A binder aimed at this site on a family C56 peptidase from Alphaproteobacteria faced an awkward chemical problem. The surface was a short, alanine-rich helix with a few larger hydrophobic side chains, aspartates at one end and a loop at the other. Alanine offers little to grip, and any polar group covered at an interface has to give up its water.

Target sequence: MSNLSAFKGKKIAIMVASGFNEEQFLIVQKTILAAEGSYTIISRDIGTTNGWASEKWGLSYPVDQSVSETLAIDYDALIIPGGANQIETLSNDLHVRRILRAFLRENEPVALAGVSTMLLTTIDAAKGRKVAASDADSALLIAAGAEIIDQPTVKDQNLISATSGEAGISDLLEMLAQAIKESAN

Starting binder, 63 residues: QRRHRARLEGDDLVLELKFPNGTWRRFRARIESEEQRERAREYIKAGDMMALAELIAELLRQQ

Computed backbone of the complex, before any changes:
């Protein structure tokens, strides 16, 4: 039985920088809308943010709210798609760090896809957490004190992580929905 | 207690990391430039576990 109905009536923050995995981003948007939820595109980018479509730049999408204006309390969950080309920008942005830290501190649901799991290391939030990570990302997470679970998607209470791949993003969204349901109780 | 070991084996960077449960995991990645080799040497000499882990991630993404 799917947990996706838990998105109904919920406001989901999708945080990205130019270079995000466009395929994953589109799956996230489609899934939330199909479940009668809503989303807000959060970015440091001004006006629009540009996706990465496999091996080249893809489409641009309007930014709904700046990271500088974003408060975790205004959202029911946070999701950050993967994307090797966005990770340097996200890692270095102080507001991205502030927002991610705020969600985790309040035990709000957070989903991190692919390389975006390394963002935990930028705010010293990896220690003691159970995460899914690809081989490429595992060394950094282990060095930061995380426990790598050999599954495509891992839910550690409010923190959900997934390796890359289409199946991983679908499971990530199911687990995020479950975390939203649990936080409502 | 030691949480990492690192060395160069020919053109490979080998990094071993200790899990919280005390077990070790080995990472091996091919160095593809002299710049990467010099960074690996520097990080090994410094004992910089986090820099070594970041370099491993970089190398594995390049394939």

All structures and binding outcomes here came from a model, and none was measured. Each mutant was made from and compared with the best design so far, called the reference. Edits were always in the binder, and residues numbered 84 or higher belong to the target.

## Mutant 1: L17W

Leu17, on the binder's second strand, lay against the target's Ala139, Ile142 and Ala143. The predicted verdict on L17W was reduced binding. Tryptophan touched the same residues, but the binder's Arg3 and Met49 lost contact with Ala143, and Arg25 lost its salt bridge to Asp135. The large ring probably displaced its neighbours, and new contacts from Arg2 and Arg25 did not compensate.

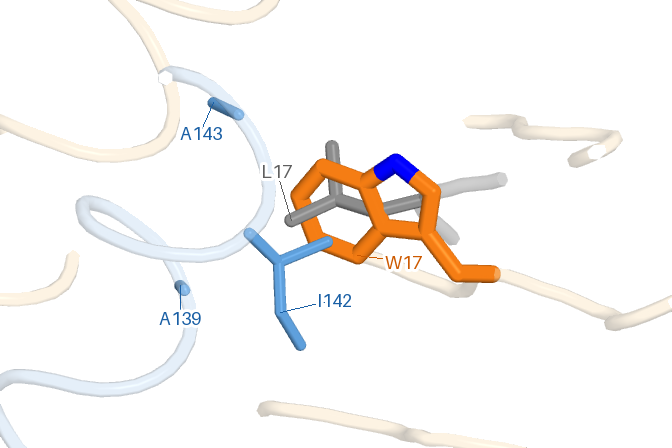
L17W beside Ala139, Ile142 and Ala143, with the old side chain gray, the new one orange and target residues blue. Here and below, any dashes link polar atoms that lie close in one sampled model; only those that persist from model to model count as bonds in the text.

## Mutant 2: L17Q+A53H

This paired an edit at Leu17 with one at Ala53, which faced the target's Ala139 and Leu140 from the binder's second helix. The computed outlook was strongly negative, and the model found no convincing bound arrangement. Both edits put polar groups into a hydrophobic contact, so either could have been responsible.

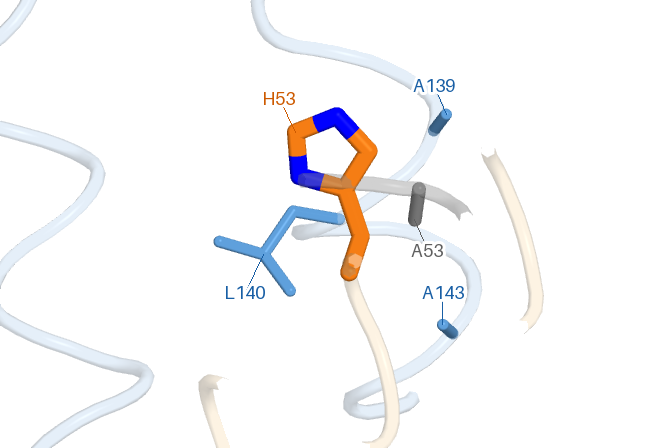
A53H near the target's Ala139, Leu140 and Ala143.

## Mutant 3: L17Y

Tyrosine replaced the leucine covering Ala139, Ile142 and Ala143. Given L17Y, the mutant was expected to fall far short of the reference. Tyr17 kept that packing and even hydrogen-bonded to the Ala139 backbone, yet Arg3 and Met49 again lost Ala143. A rigid ring seemed to fit poorly here, though the contacts did not explain why tyrosine fared worse than tryptophan.

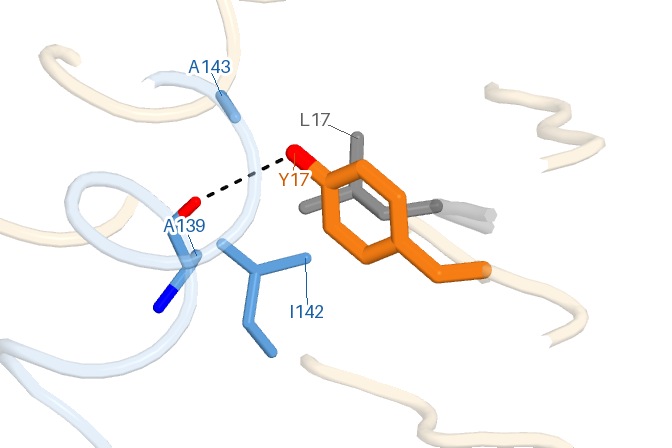
L17Y with the target's Ala139, Ile142 and Ala143.

## Mutant 4: R25Y

Arg25, on the third strand, formed a salt bridge with the target's Asp135. R25Y came out as likely much looser than the reference. The binder adopted a different pose, with Tyr25 against Ala84 and Val115. Trading a flexible cation for an aromatic ring may have favored that shift, but the loss could not be pinned on the salt bridge alone.

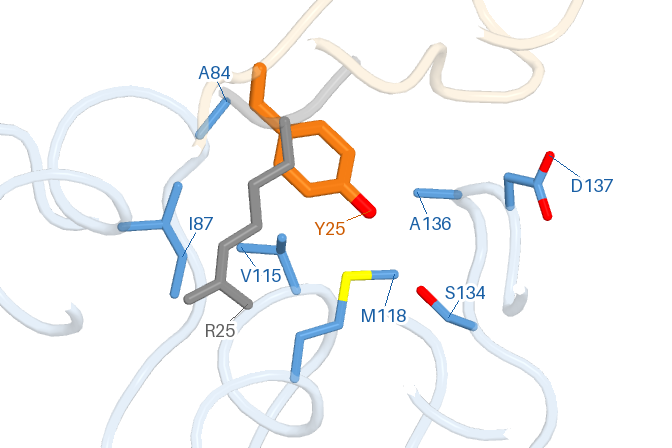
R25Y with the old binder laid onto the new pose, among target residues including Ala84, Val115 and Asp137.

## Mutant 5: F27R

Phe27, also on the third strand, rested on the target's Ser138, Ala139 and Ile142. The model's verdict on F27R was sharply reduced binding, with no reliable pose. Arginine presumably could not replace a flat, nonpolar face, and its charge would have been costly to bury.

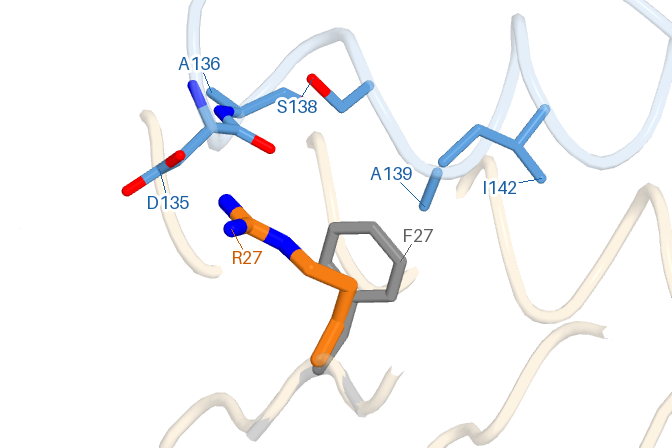
F27R laid onto the earlier design's pose, near the target's Asp135, Ser138, Ala139 and Ile142.

## Mutant 6: L60F

Leu60, late in the second helix, touched the target's Ala136. The predicted outlook for L60F was neutral, so the reference stayed. Phenylalanine reached Asp135 as well, which suggested that this edge had room for a ring but little to reward it.

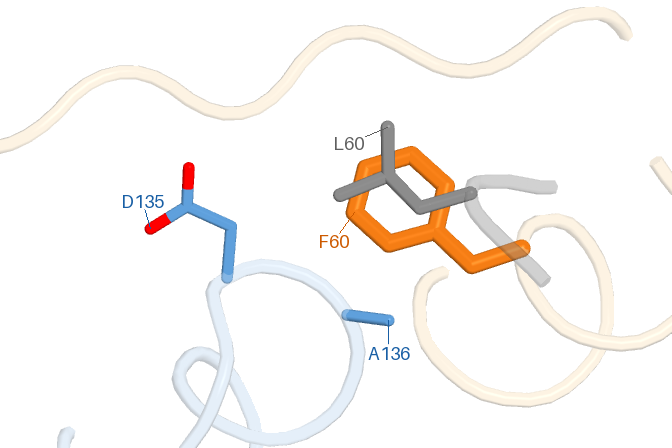
L60F beside the target's Asp135 and Ala136.

## Mutant 7: F27S

Serine replaced the ring that covered Ser138, Ala139 and Ile142. With F27S, the binder was expected to trail the reference by a wide margin, and it could not be placed with confidence. Since a small neutral residue also fared badly, the missing hydrophobic surface looked like the common cause at position 27.

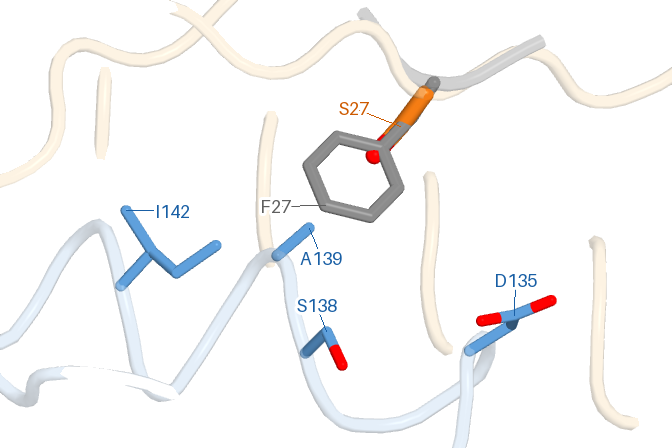
F27S with the target's Asp135, Ser138, Ala139 and Ile142.

## Mutant 8: A53R

Ala53 sat close against the target's Ala139 and Leu140. A53R was modelled as far looser than the reference, and no dependable complex emerged. Where a methyl group already reaches the target, a long charged side chain probably has nowhere to go.

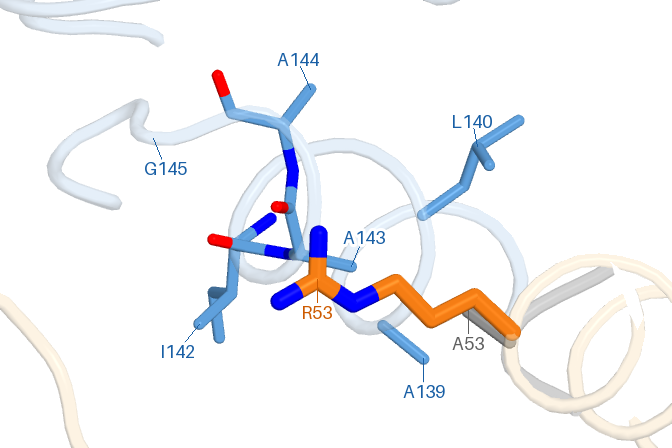
A53R laid onto the earlier design's pose, near the target's Ala139, Leu140 and Ala143.

## Mutant 9: L17M+E54N

Leu17 covered Ala139, Ile142 and Ala143, while Glu54 in the second helix leaned on Leu140. The computed verdict on the pair was weaker binding. Met17 retained the leucine's partners, but Asn54 only grazed Leu140, and Arg3 lost its hydrogen bond to the Ala143 backbone. Methionine's flexibility or asparagine's shorter reach could each have contributed.

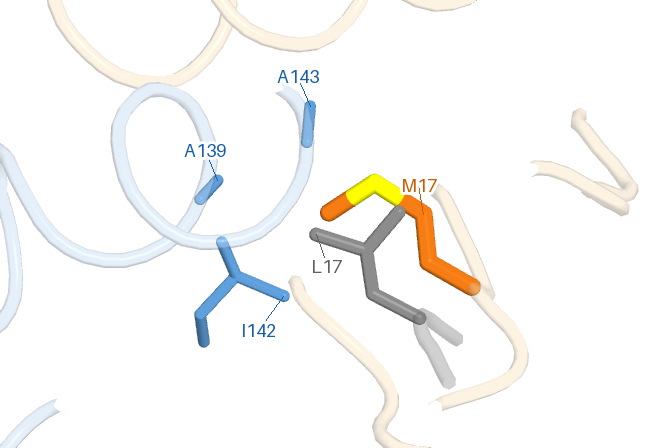
L17M against the target's Ala139, Ile142 and Ala143.

## Mutant 10: N21S

Asn21, in the loop after the second strand, had no consistent contact with the target. The predicted outlook for N21S was positive, and it became the reference. Ser21 only brushed Glu147, but the binder's Phe19 gained contact with Ile148, and Pro20 with Ala146. The smaller residue may have let the two loops settle closer together.

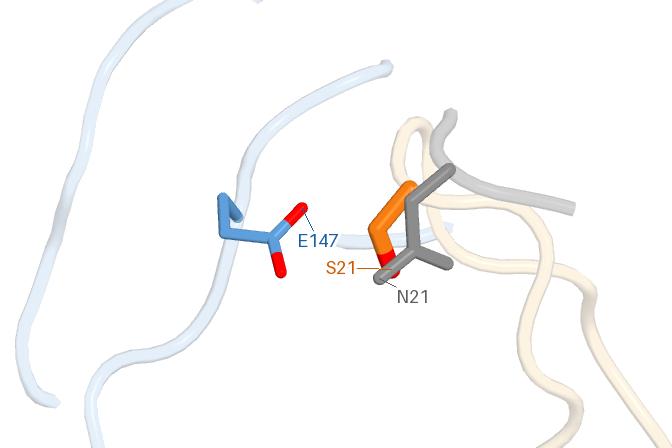
N21S near the target's Glu147.

## Mutant 11: I56L

Ile56, in the second helix, pressed on the target's Ala139. Given I56L, the mutant was expected to fall short of the new reference. Leu56 hardly reached Ala139. The two side chains are isomers, so the position of the branch probably mattered more than hydrophobicity.

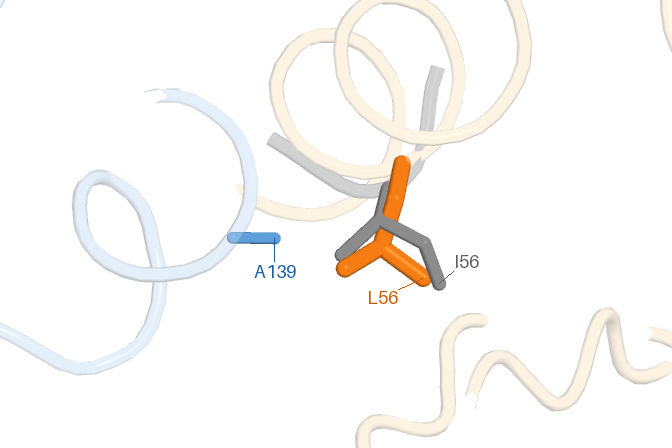
I56L beside the target's Ala139.

## Mutant 12: F27S

The edit to Phe27, which lay on Ser138, Ala139 and Ile142, was repeated with Ser21 present. The mutant was again predicted to be much looser than the reference. This time there was a pose to inspect: Ser27 scarcely met Ala139, Pro20 lost Ala146, and Glu54 lost Leu140. The ring apparently helped seat the wider interface.

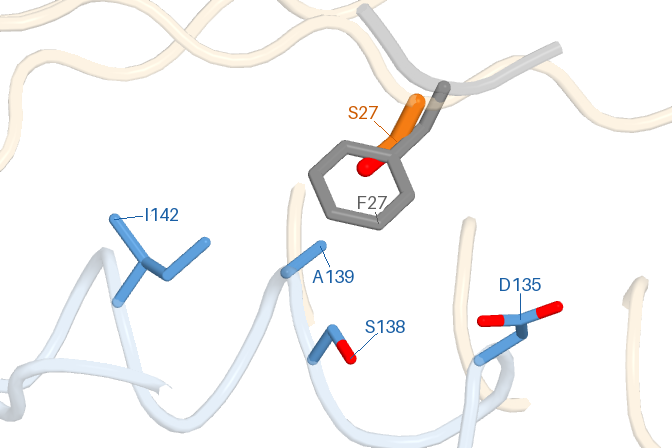
F27S in the Ser21 binder, with the target's Asp135, Ser138, Ala139 and Ile142.

## Mutant 13: F19L+R25K

Phe19, on the second strand, touched Ile142 and Ile148, and Arg25 paired with Asp135. The predicted verdict on F19L+R25K was improved binding, and both edits were carried forward.

The contacts did not explain the gain. Leu19 kept only Ile142, Lys25 just skimmed Asp135 and Ile142, and Pro20 and Glu54 lost their contacts, while the binder's Arg61 picked up Val115. Neither edit could be credited alone, but the Asp135 salt bridge was evidently dispensable in this combination.

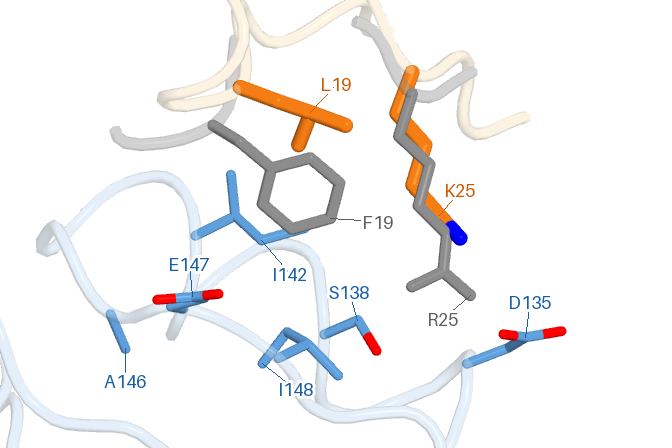
F19L+R25K among target residues including Asp135, Ile142 and Ile148.

## Mutant 14: L17R

Arginine went in where Leu17 met Ala139, Ile142 and Ala143. The computed outlook for L17R was very poor, and no trustworthy pose was found. That patch had no acidic side chain to pair with a buried charge, which probably added to the difficulty of fitting a longer residue.

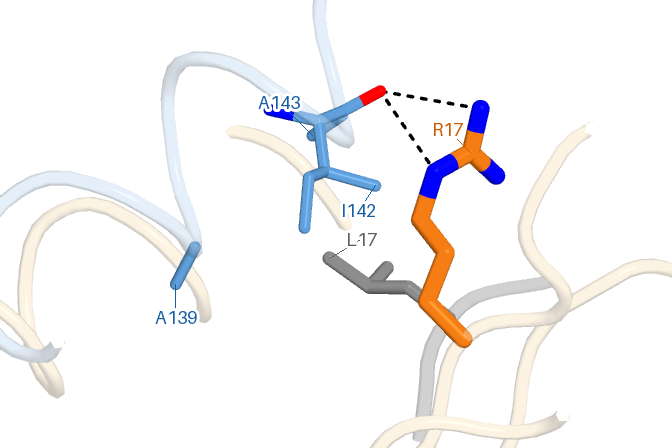
L17R with the target's Ala139, Ile142 and Ala143.

## Mutant 15: R61E

Arg61, near the binder's C-terminus, lay against the target's Val115 in this reference and had paired with Asp137 in the starting design. With R61E, binding was expected to be weaker than the reference's. Glu61 touched Ala84 instead, and repulsion from Asp137 was a plausible reason for the decline.

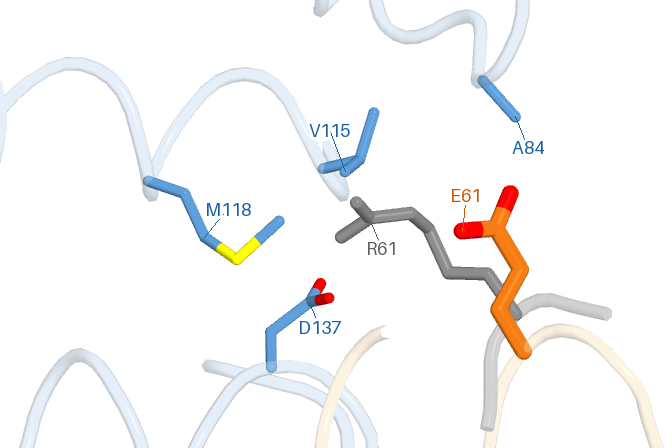
R61E near the target's Ala84, Val115, Met118 and Asp137.

## Mutant 16: L19Q

Leu19 touched only the target's Ile142. L19Q was predicted to bind much more tightly than the reference, and took its place.

Gln19 kept Ile142, added Glu147 and hydrogen-bonded to the Ile148 backbone. The binder's Pro20 now lay on Ala146 and Glu147, and the Ser21 backbone hydrogen-bonded to Glu147, although Met50 lost Ala144 and Arg61 left Val115. Glutamine probably suited this boundary because its methylenes could cover the helix while its amide anchored the target's loop.

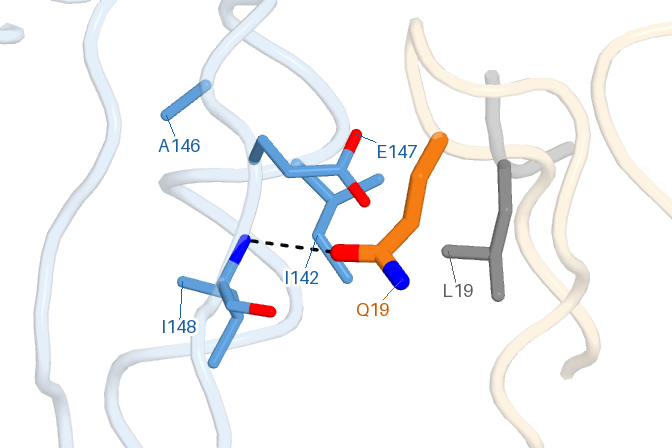
L19Q with the target's Ile142, Ala146, Glu147 and Ile148.

## Mutant 17: R61Y

In this reference, Arg61 formed a salt bridge with the target's Asp137. The modelled verdict on R61Y was essentially unchanged binding, and the edit was not kept. Tyr61 hydrogen-bonded to Asp137 and leaned on Ala136, so a neutral donor with some packing seemed able to stand in for the charge.

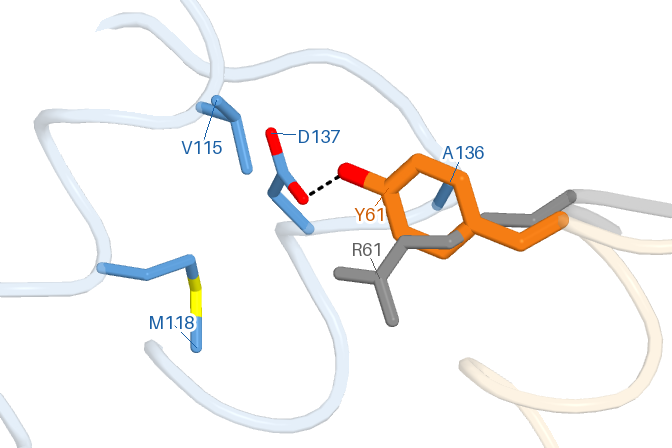
R61Y near the target's Val115, Met118, Ala136 and Asp137.

## What the predictions favor

The best design was mutant 16, carrying F19Q+N21S+R25K relative to the start. It was predicted to bind far better than the starting binder, and its interface was modelled with confidence.

Final binder: QRRHRARLEGDDLVLELKQPSGTWKRFRARIESEEQRERAREYIKAGDMMALAELIAELLRQQ

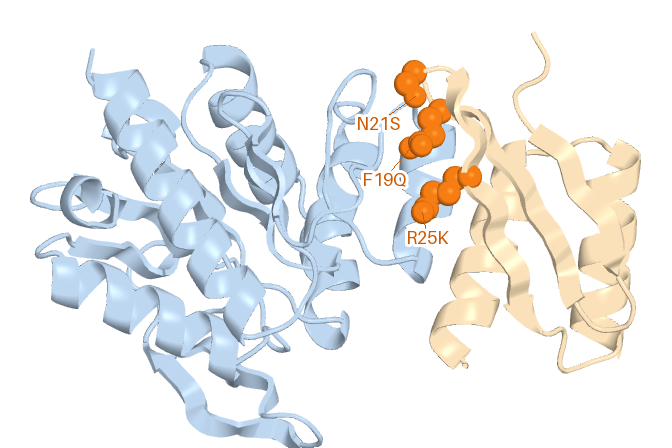
The final complex, with the target pale blue, the binder pale orange and the side chains that differ from the start as orange spheres.

Over the target's Ala139, Leu140, Ile142 and Ala143, the predictions favored closely fitted nonpolar side chains: leucine at binder position 17, phenylalanine at 27, alanine at 53 and isoleucine at 56. Met49, Met50 and a hydrogen bond from Arg3 to the Ile142 backbone also contributed contacts, but were never edited.

The gains came with edits at the rim. Against the target's loop from Ala146 to Ile148, the model preferred glutamine at 19 and a small serine at 21, both hydrogen-bonding in the final complex, with Pro20 packed between them. At the acidic end, it accepted lysine or arginine at 25, leucine or phenylalanine at 60, and a donor for Asp137 at 61, either arginine or tyrosine.

The changes to avoid, by these predictions, were aromatic rings at 17 or 25, arginine at 17, 27 or 53, shrinking Phe27, moving the branch of Ile56, and placing an acid at 61.